# Side-chain requirements of a minibinder for an AMIN-like domain

An arginine projecting from a β-strand marked the binding site on the target, an AMIN-like domain-containing protein from Streptomyces. None of the binders described here was made or assayed, and all structures and binding effects were computed.

Target sequence: MADAPRDASRKAGEGRGADVTELAALTEVRVGVHDTYDRVVLDFEGGAPAYTAEYVEALHQDGSGQVVPVEGEHRIMIVLDRARPEHPDREFDPGPRATTTSTVRGLELVSYFEGSTRFGIGVDTRRGDGRPGFRVTAGEDKLIVDIAHEAAGRTG

Starting minibinder sequence: MTPRETALFIARELKSGKNPDRIFVVPEKDMPEILKILIKELKGVPWEFAFRKNGNVEIFAARD

In silico complex, binder last:
């Protein structure tokens, strides 16, 4: 309980800062299950990029505006500034994935367009009763997204 | 090995801590059953997984 994030509001961070102009490369997405939250880690080469993260009603691709479906009743979109998906050398393919941990339901590479990468996380609580809280912690070469197993409210 | 036997083996290896760099590879299709078992067996034991483009999932000791 004390470790789980409670705040579902938009988050933003500077990451490696505006001085770094080269694109970071998103090289891996890892999922860990903790007692009160699930952890999604985005790993980078070139430093953790500046980001925003917020719940959205739909995952719209940058550029095209097309909606990308994701499993889960709720979805967090993470927008990564000056970042691109890494390609084949790393075995990582950030294409759509369904999974069923305690709260994470889907992972989507939403789009890459003109230096901006959009990544989506579909989530439910175990009771289906609202948006889980989440937090974002930036490391040197990673963004860590912790998503609570419980919502603040009850099932409706 | 069945998915259940695989999950129990992975759980025992991760609990032991003897090979912290070991990566276990399972087919993505087996992951729903393996996940259920690992979540139950590995409470308090840090672990992670990652999807791969070849239709497999890698499972390993938590890096974070």

In the starting model, that arginine, R30, formed salt bridges with E48 and D64 of the 64-residue binder. The binder's second strand ran alongside target residues E28 to V33, while its second helix approached the target loop bearing T101. Each round mutated the best binder so far, termed the incumbent, and was judged against it.

## 1. W47F

What W47F did, in essence, was boost predicted binding. On the binder's second strand, tryptophan had rested against target V33; phenylalanine kept that contact and added a backbone hydrogen bond to it. Binder P46 also reached target H34. The smaller ring may have let the strands settle closer, and this variant became the incumbent.

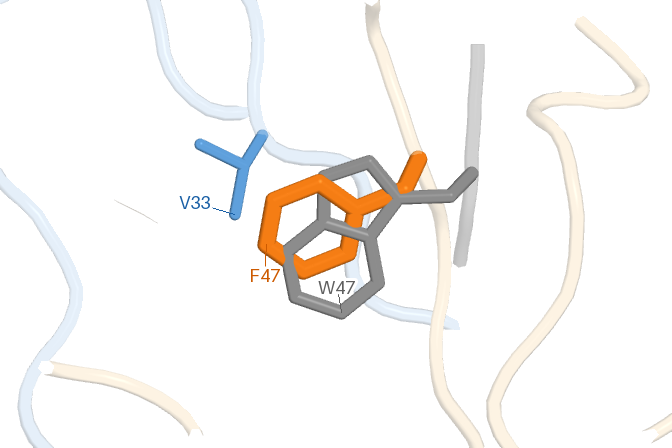
W47F beside target V33, with the old side chain in gray, the new one in orange and the target in blue. Only one of the repeated predictions is pictured each time, with dashes for its possible hydrogen bonds; only those that persist from model to model count as bonds in the text.

## 2. K53M+F60Q

With K53M+F60Q introduced, the computed verdict for binding was essentially no change. In a binder loop, methionine retained only target D93 among the lysine's partners. On the third strand, glutamine gave up the phenylalanine's contact with target R30, although binder E48 and R63 moved against that arginine, perhaps compensating. Neither mutation was kept.

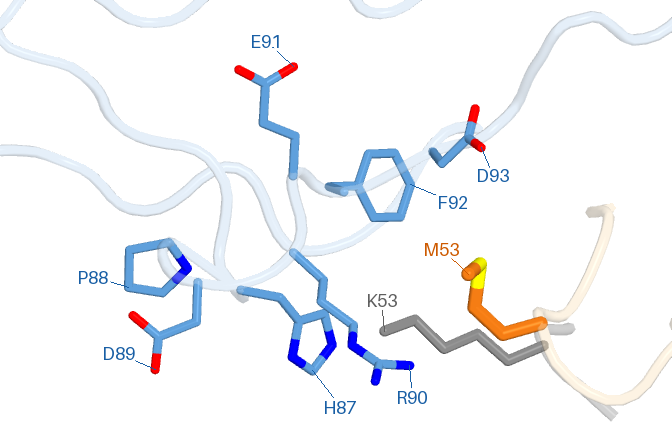
K53M beside the target segment from H87 to D93.

## 3. F49L+F51L

F49L+F51L came out far behind the incumbent in predicted binding. On the second strand, binder L49 preserved the backbone bond to target V31 but exchanged packing against V31 and T101 for V33 and P96. Binder L51 met target P94 and G95, where phenylalanine had made only glancing contacts nearby. Two leucines may have filled this space less well than two rings.

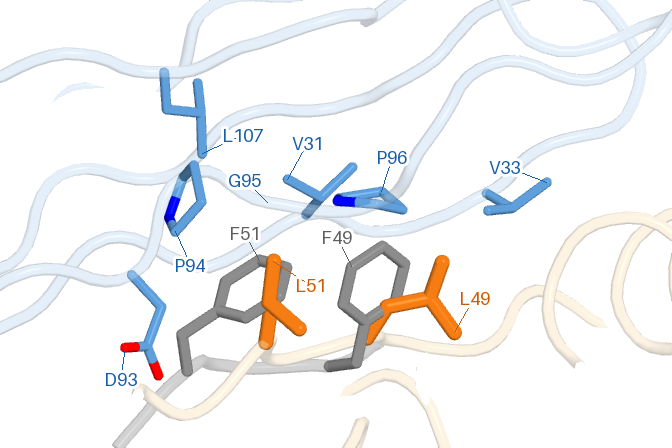
F49L+F51L with target V31, V33, D93 to P96 and L107.

## 4. E48Y+F49L

E48Y+F49L was expected to leave binding about as it was, and was not retained. Binder Y48 traded the salt bridge with target R30 for a hydrogen bond to H34 and packing against H34 and R39. Binder L49 again lost the ring's contacts with target V31 and T101. Gains and losses may have cancelled, but neither mutation was examined alone.

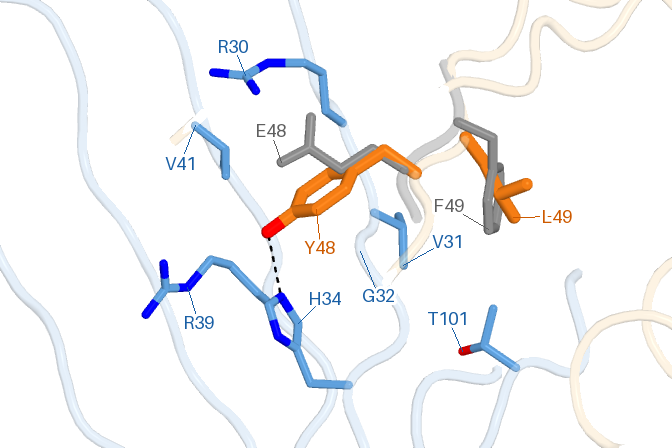
E48Y+F49L among target residues including R30, V31, H34, R39 and T101.

## 5. M31F+A50V

The modelled affinity of the M31F+A50V variant appeared higher than the incumbent's. On the second strand, valine packed against target E28 and R30, which alanine had only grazed; its β-branched shape also suits strands. In the second helix, F31 brushed target T99, whereas methionine had lacked a steady partner. Binder F51 also gained contact with T99. Neither mutation could be credited alone, and both were carried forward.

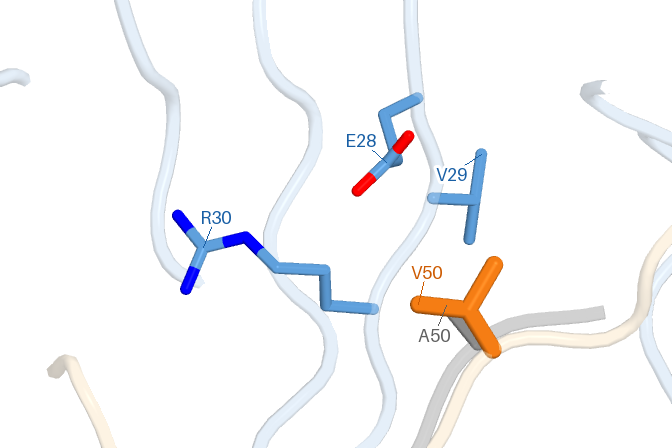
A50V beside target E28, V29 and R30.

## 6. F47K+K53R

With F47K+K53R, the design was predicted to be a far poorer binder than the incumbent. Binder K47 kept the backbone bond to target V33 but no longer packed against it, plausibly because a charged side chain covers valine poorly. Binder R53 exchanged a backbone bond with target E91 for a hydrogen bond to P88, and released F92 and D93. Either mutation could have contributed.

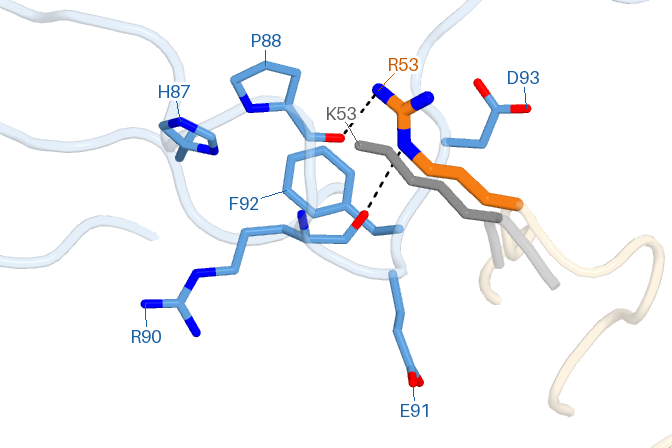
K53R with target H87, P88 and R90 to D93.

## 7. K53P

What K53P did was leave predicted binding much as it was. Proline, which has no amide hydrogen, lost the backbone bond to target E91 but still lay against E91, F92 and D93. Binder R52 gained a hydrogen bond to the E91 backbone, possibly standing in for it. The lysine was retained.

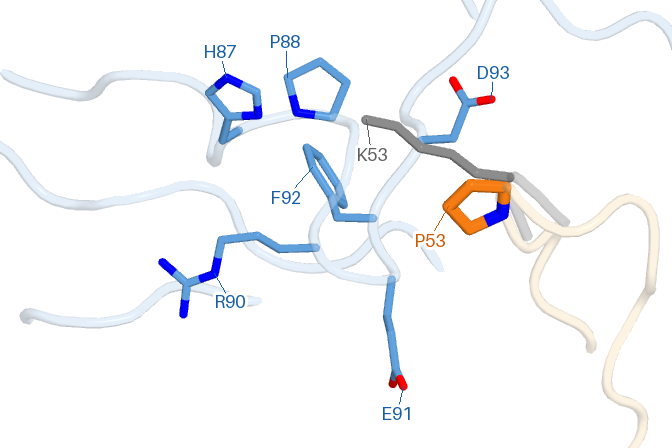
K53P with target H87, P88 and R90 to D93.

## 8. L35T

When L35T was introduced, the computed verdict for binding was severe impairment. From the second helix, leucine had lightly touched target T99, T100 and T101; threonine grazed only T101. So small a contact change hardly explained the outcome. A polar, β-branched residue may have disturbed the helix or its packing within the binder.

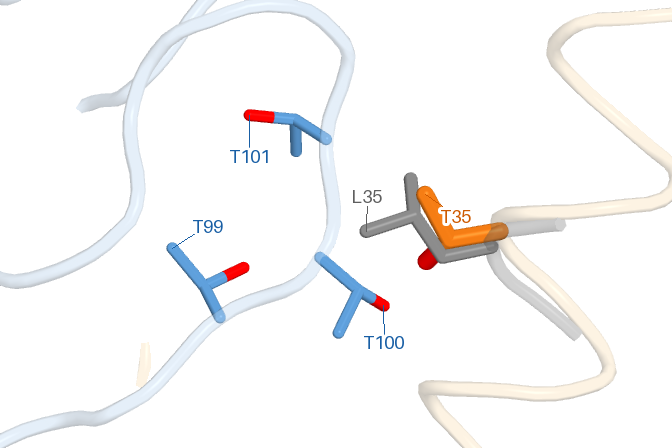
L35T beside target T99, T100 and T101.

## 9. F49L+F51Y

F49L+F51Y finished behind the incumbent in modelled binding. Binder L49 stayed against target V31 but lost T101. At binder position 51, tyrosine left target R97 and T99 for packing and a backbone bond with D93. The new bond apparently did not make up for withdrawal from the threonine-rich loop, although the two mutations' effects could not be separated.

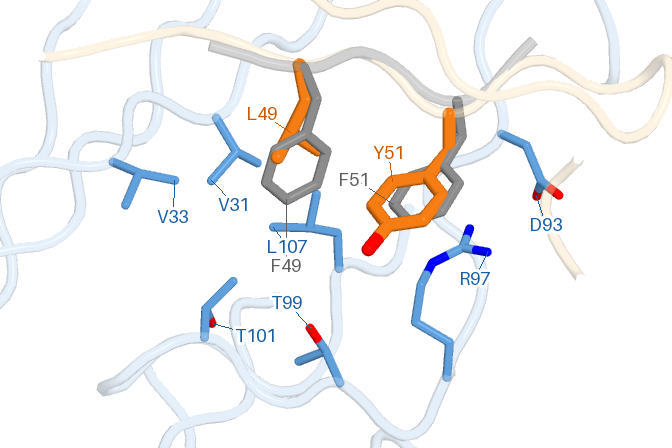
F49L+F51Y among target residues including V31, D93, R97, T99 and T101.

## 10. F49I

F49I was expected to weaken binding. Isoleucine maintained both the backbone bond and the packing with target V31, but did not reach T101. Binder E48, V50 and R52 also lost contacts, even as L35 settled against target T100 and T101. This single mutation suggested that position 49 benefited from the ring's reach as well as its hydrophobicity.

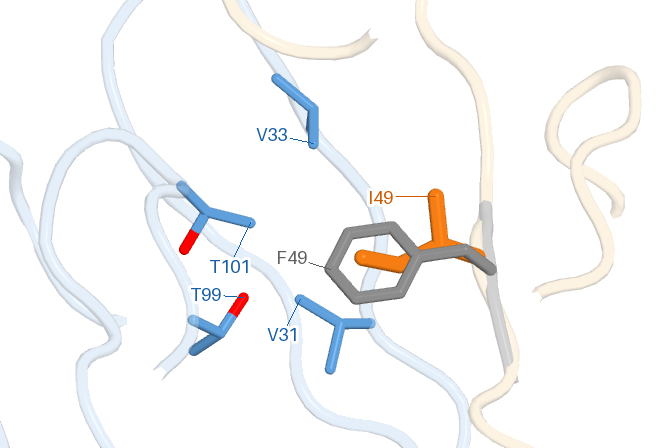
F49I with target V31, V33, T99 and T101.

## 11. E28D

The computed affinity of the E28D variant seemed about the same as the incumbent's. The binder's own E28, in the second helix, had lain along target R97 and formed a salt bridge with it. The shorter aspartate lost the packing but preserved the charge pair, which apparently sufficed. Glutamate remained in place.

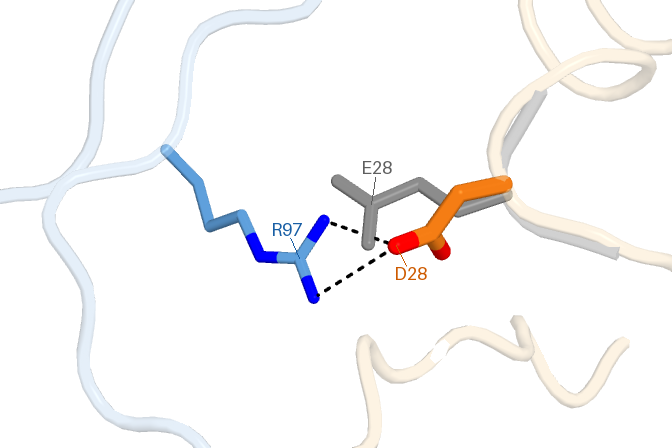
Binder mutation E28D beside target R97.

## 12. L35Q+F49Y

L35Q+F49Y gave what was predicted to be a much poorer binder. Binder Q35, like the leucine, only skimmed the target. Binder Y49 held target V31 but exchanged T101 for V33, and binder F51 lost target T99. Both mutations added polarity to what was probably a hydrophobic cluster, so either could have been responsible.

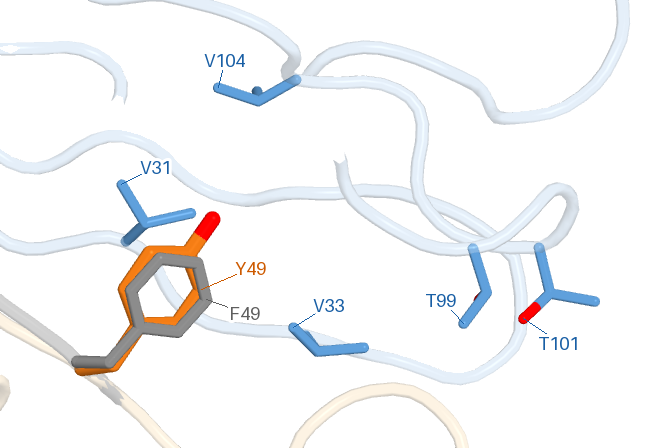
F49Y with target V31, V33, T99, T101 and V104.

## 13. L35R

What L35R did was sharply reduce predicted binding. Arginine packed against target T99 and T100 and hydrogen-bonded to both, where leucine had made only light contact. These gains did not explain the loss. Together with the threonine and glutamine variants, the result suggested that binder position 35 needed a nonpolar side chain, perhaps to support the fold.

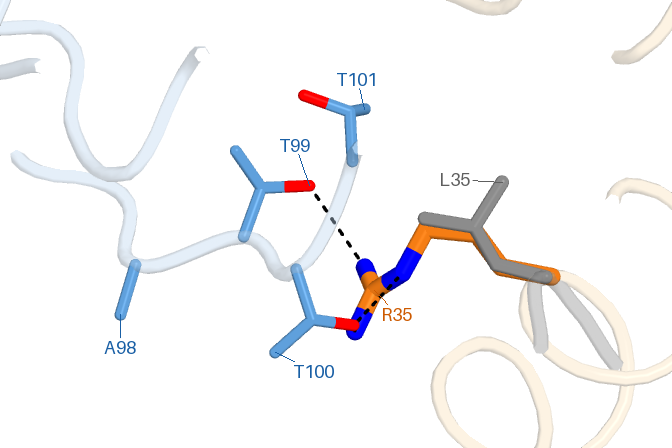
L35R beside target A98, T99, T100 and T101.

## 14. P46T

Once P46T was introduced, the modelled verdict for binding was impairment. Both residues lay against target H34 from the loop preceding the binder's second strand, so the contacts offered no explanation. Proline's rigidity may have helped to position that strand.

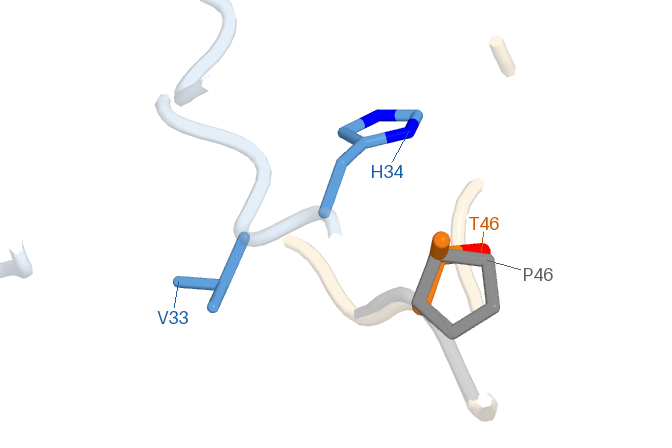
P46T beside target V33 and H34.

## 15. K43R

K43R came out roughly level with the incumbent in predicted binding and was not adopted. In this binder loop, lysine and arginine alike made only marginal contact with target D35. Conserving the charge at a peripheral position presumably altered little.

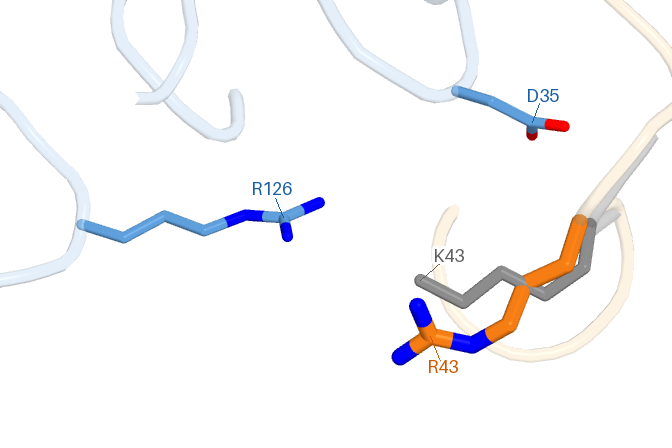
K43R with target D35 and R126.

## 16. F47S+F60V

F47S+F60V was expected to weaken binding greatly. Binder S47 lost both the packing and the backbone bond with target V33, while V60 fell out of contact with target R30. Binder F49 and F51 also parted from target T101 and T99, respectively. Because loss of F60 had been tolerated in round 2, serine was the likelier cause, though it was not examined alone.

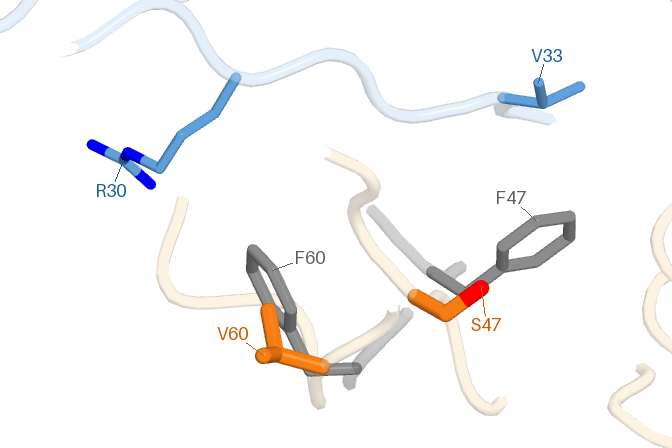
F47S+F60V with target R30 and V33.

## 17. V50L

The predicted affinity of the V50L variant appeared similar to the incumbent's. Leucine kept the valine's contact with target R30 but lost target E28, while binder F51 gained a backbone bond to target D93. This strand position seemed to accept either aliphatic side chain, and valine was kept.

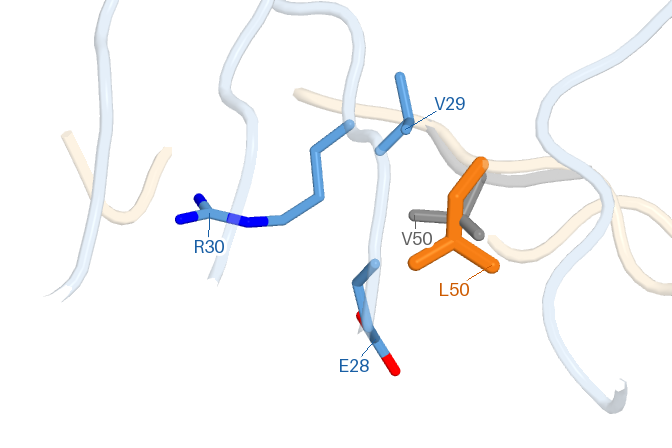
V50L beside target E28, V29 and R30.

## The final design and the target's preferences

The best design overall was W47F+M31F+A50V, reached in round 5, and it was predicted to bind far better than the starting binder.

Final sequence: MTPRETALFIARELKSGKNPDRIFVVPEKDFPEILKILIKELKGVPFEFVFRKNGNVEIFAARD

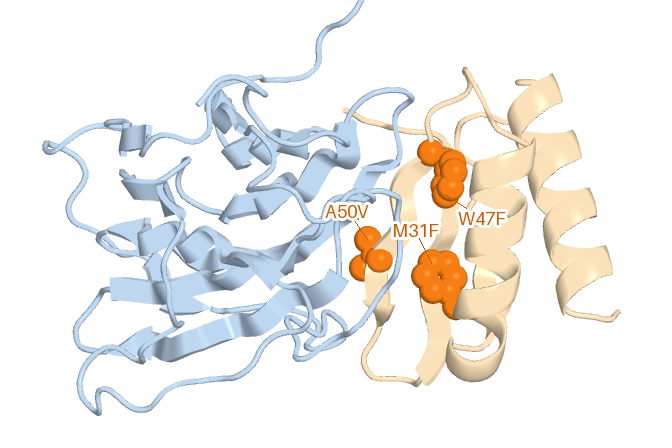
The final complex, with the target in pale blue, the binder in pale orange and the side chains changed by W47F+M31F+A50V as orange spheres.

The predictions favored a binder strand paired through its backbone with target V31 and V33 and furnished with hydrophobic side chains. Phenylalanine suited binder position 47 against target V33, position 49 against V31 and T101, and position 51 against R97 and T99. Valine or leucine served at position 50, beside target R30, in designs that also carried F31. Binder L35 and P46 were preferred over every replacement tried, possibly for structural reasons.

Around this core, acidic binder residues 28, 48 and 64 paired with target R97, R30 and K142, although the bridge from position 48 was dispensable in one double mutant. Binder positions 43, 53 and 60 tolerated some substitutions. The predictions disfavored polar or charged residues at position 35 and, on the evidence of paired mutations, at 47. Replacing F49 was usually costly, and additional hydrogen bonds did not by themselves ensure stronger predicted binding.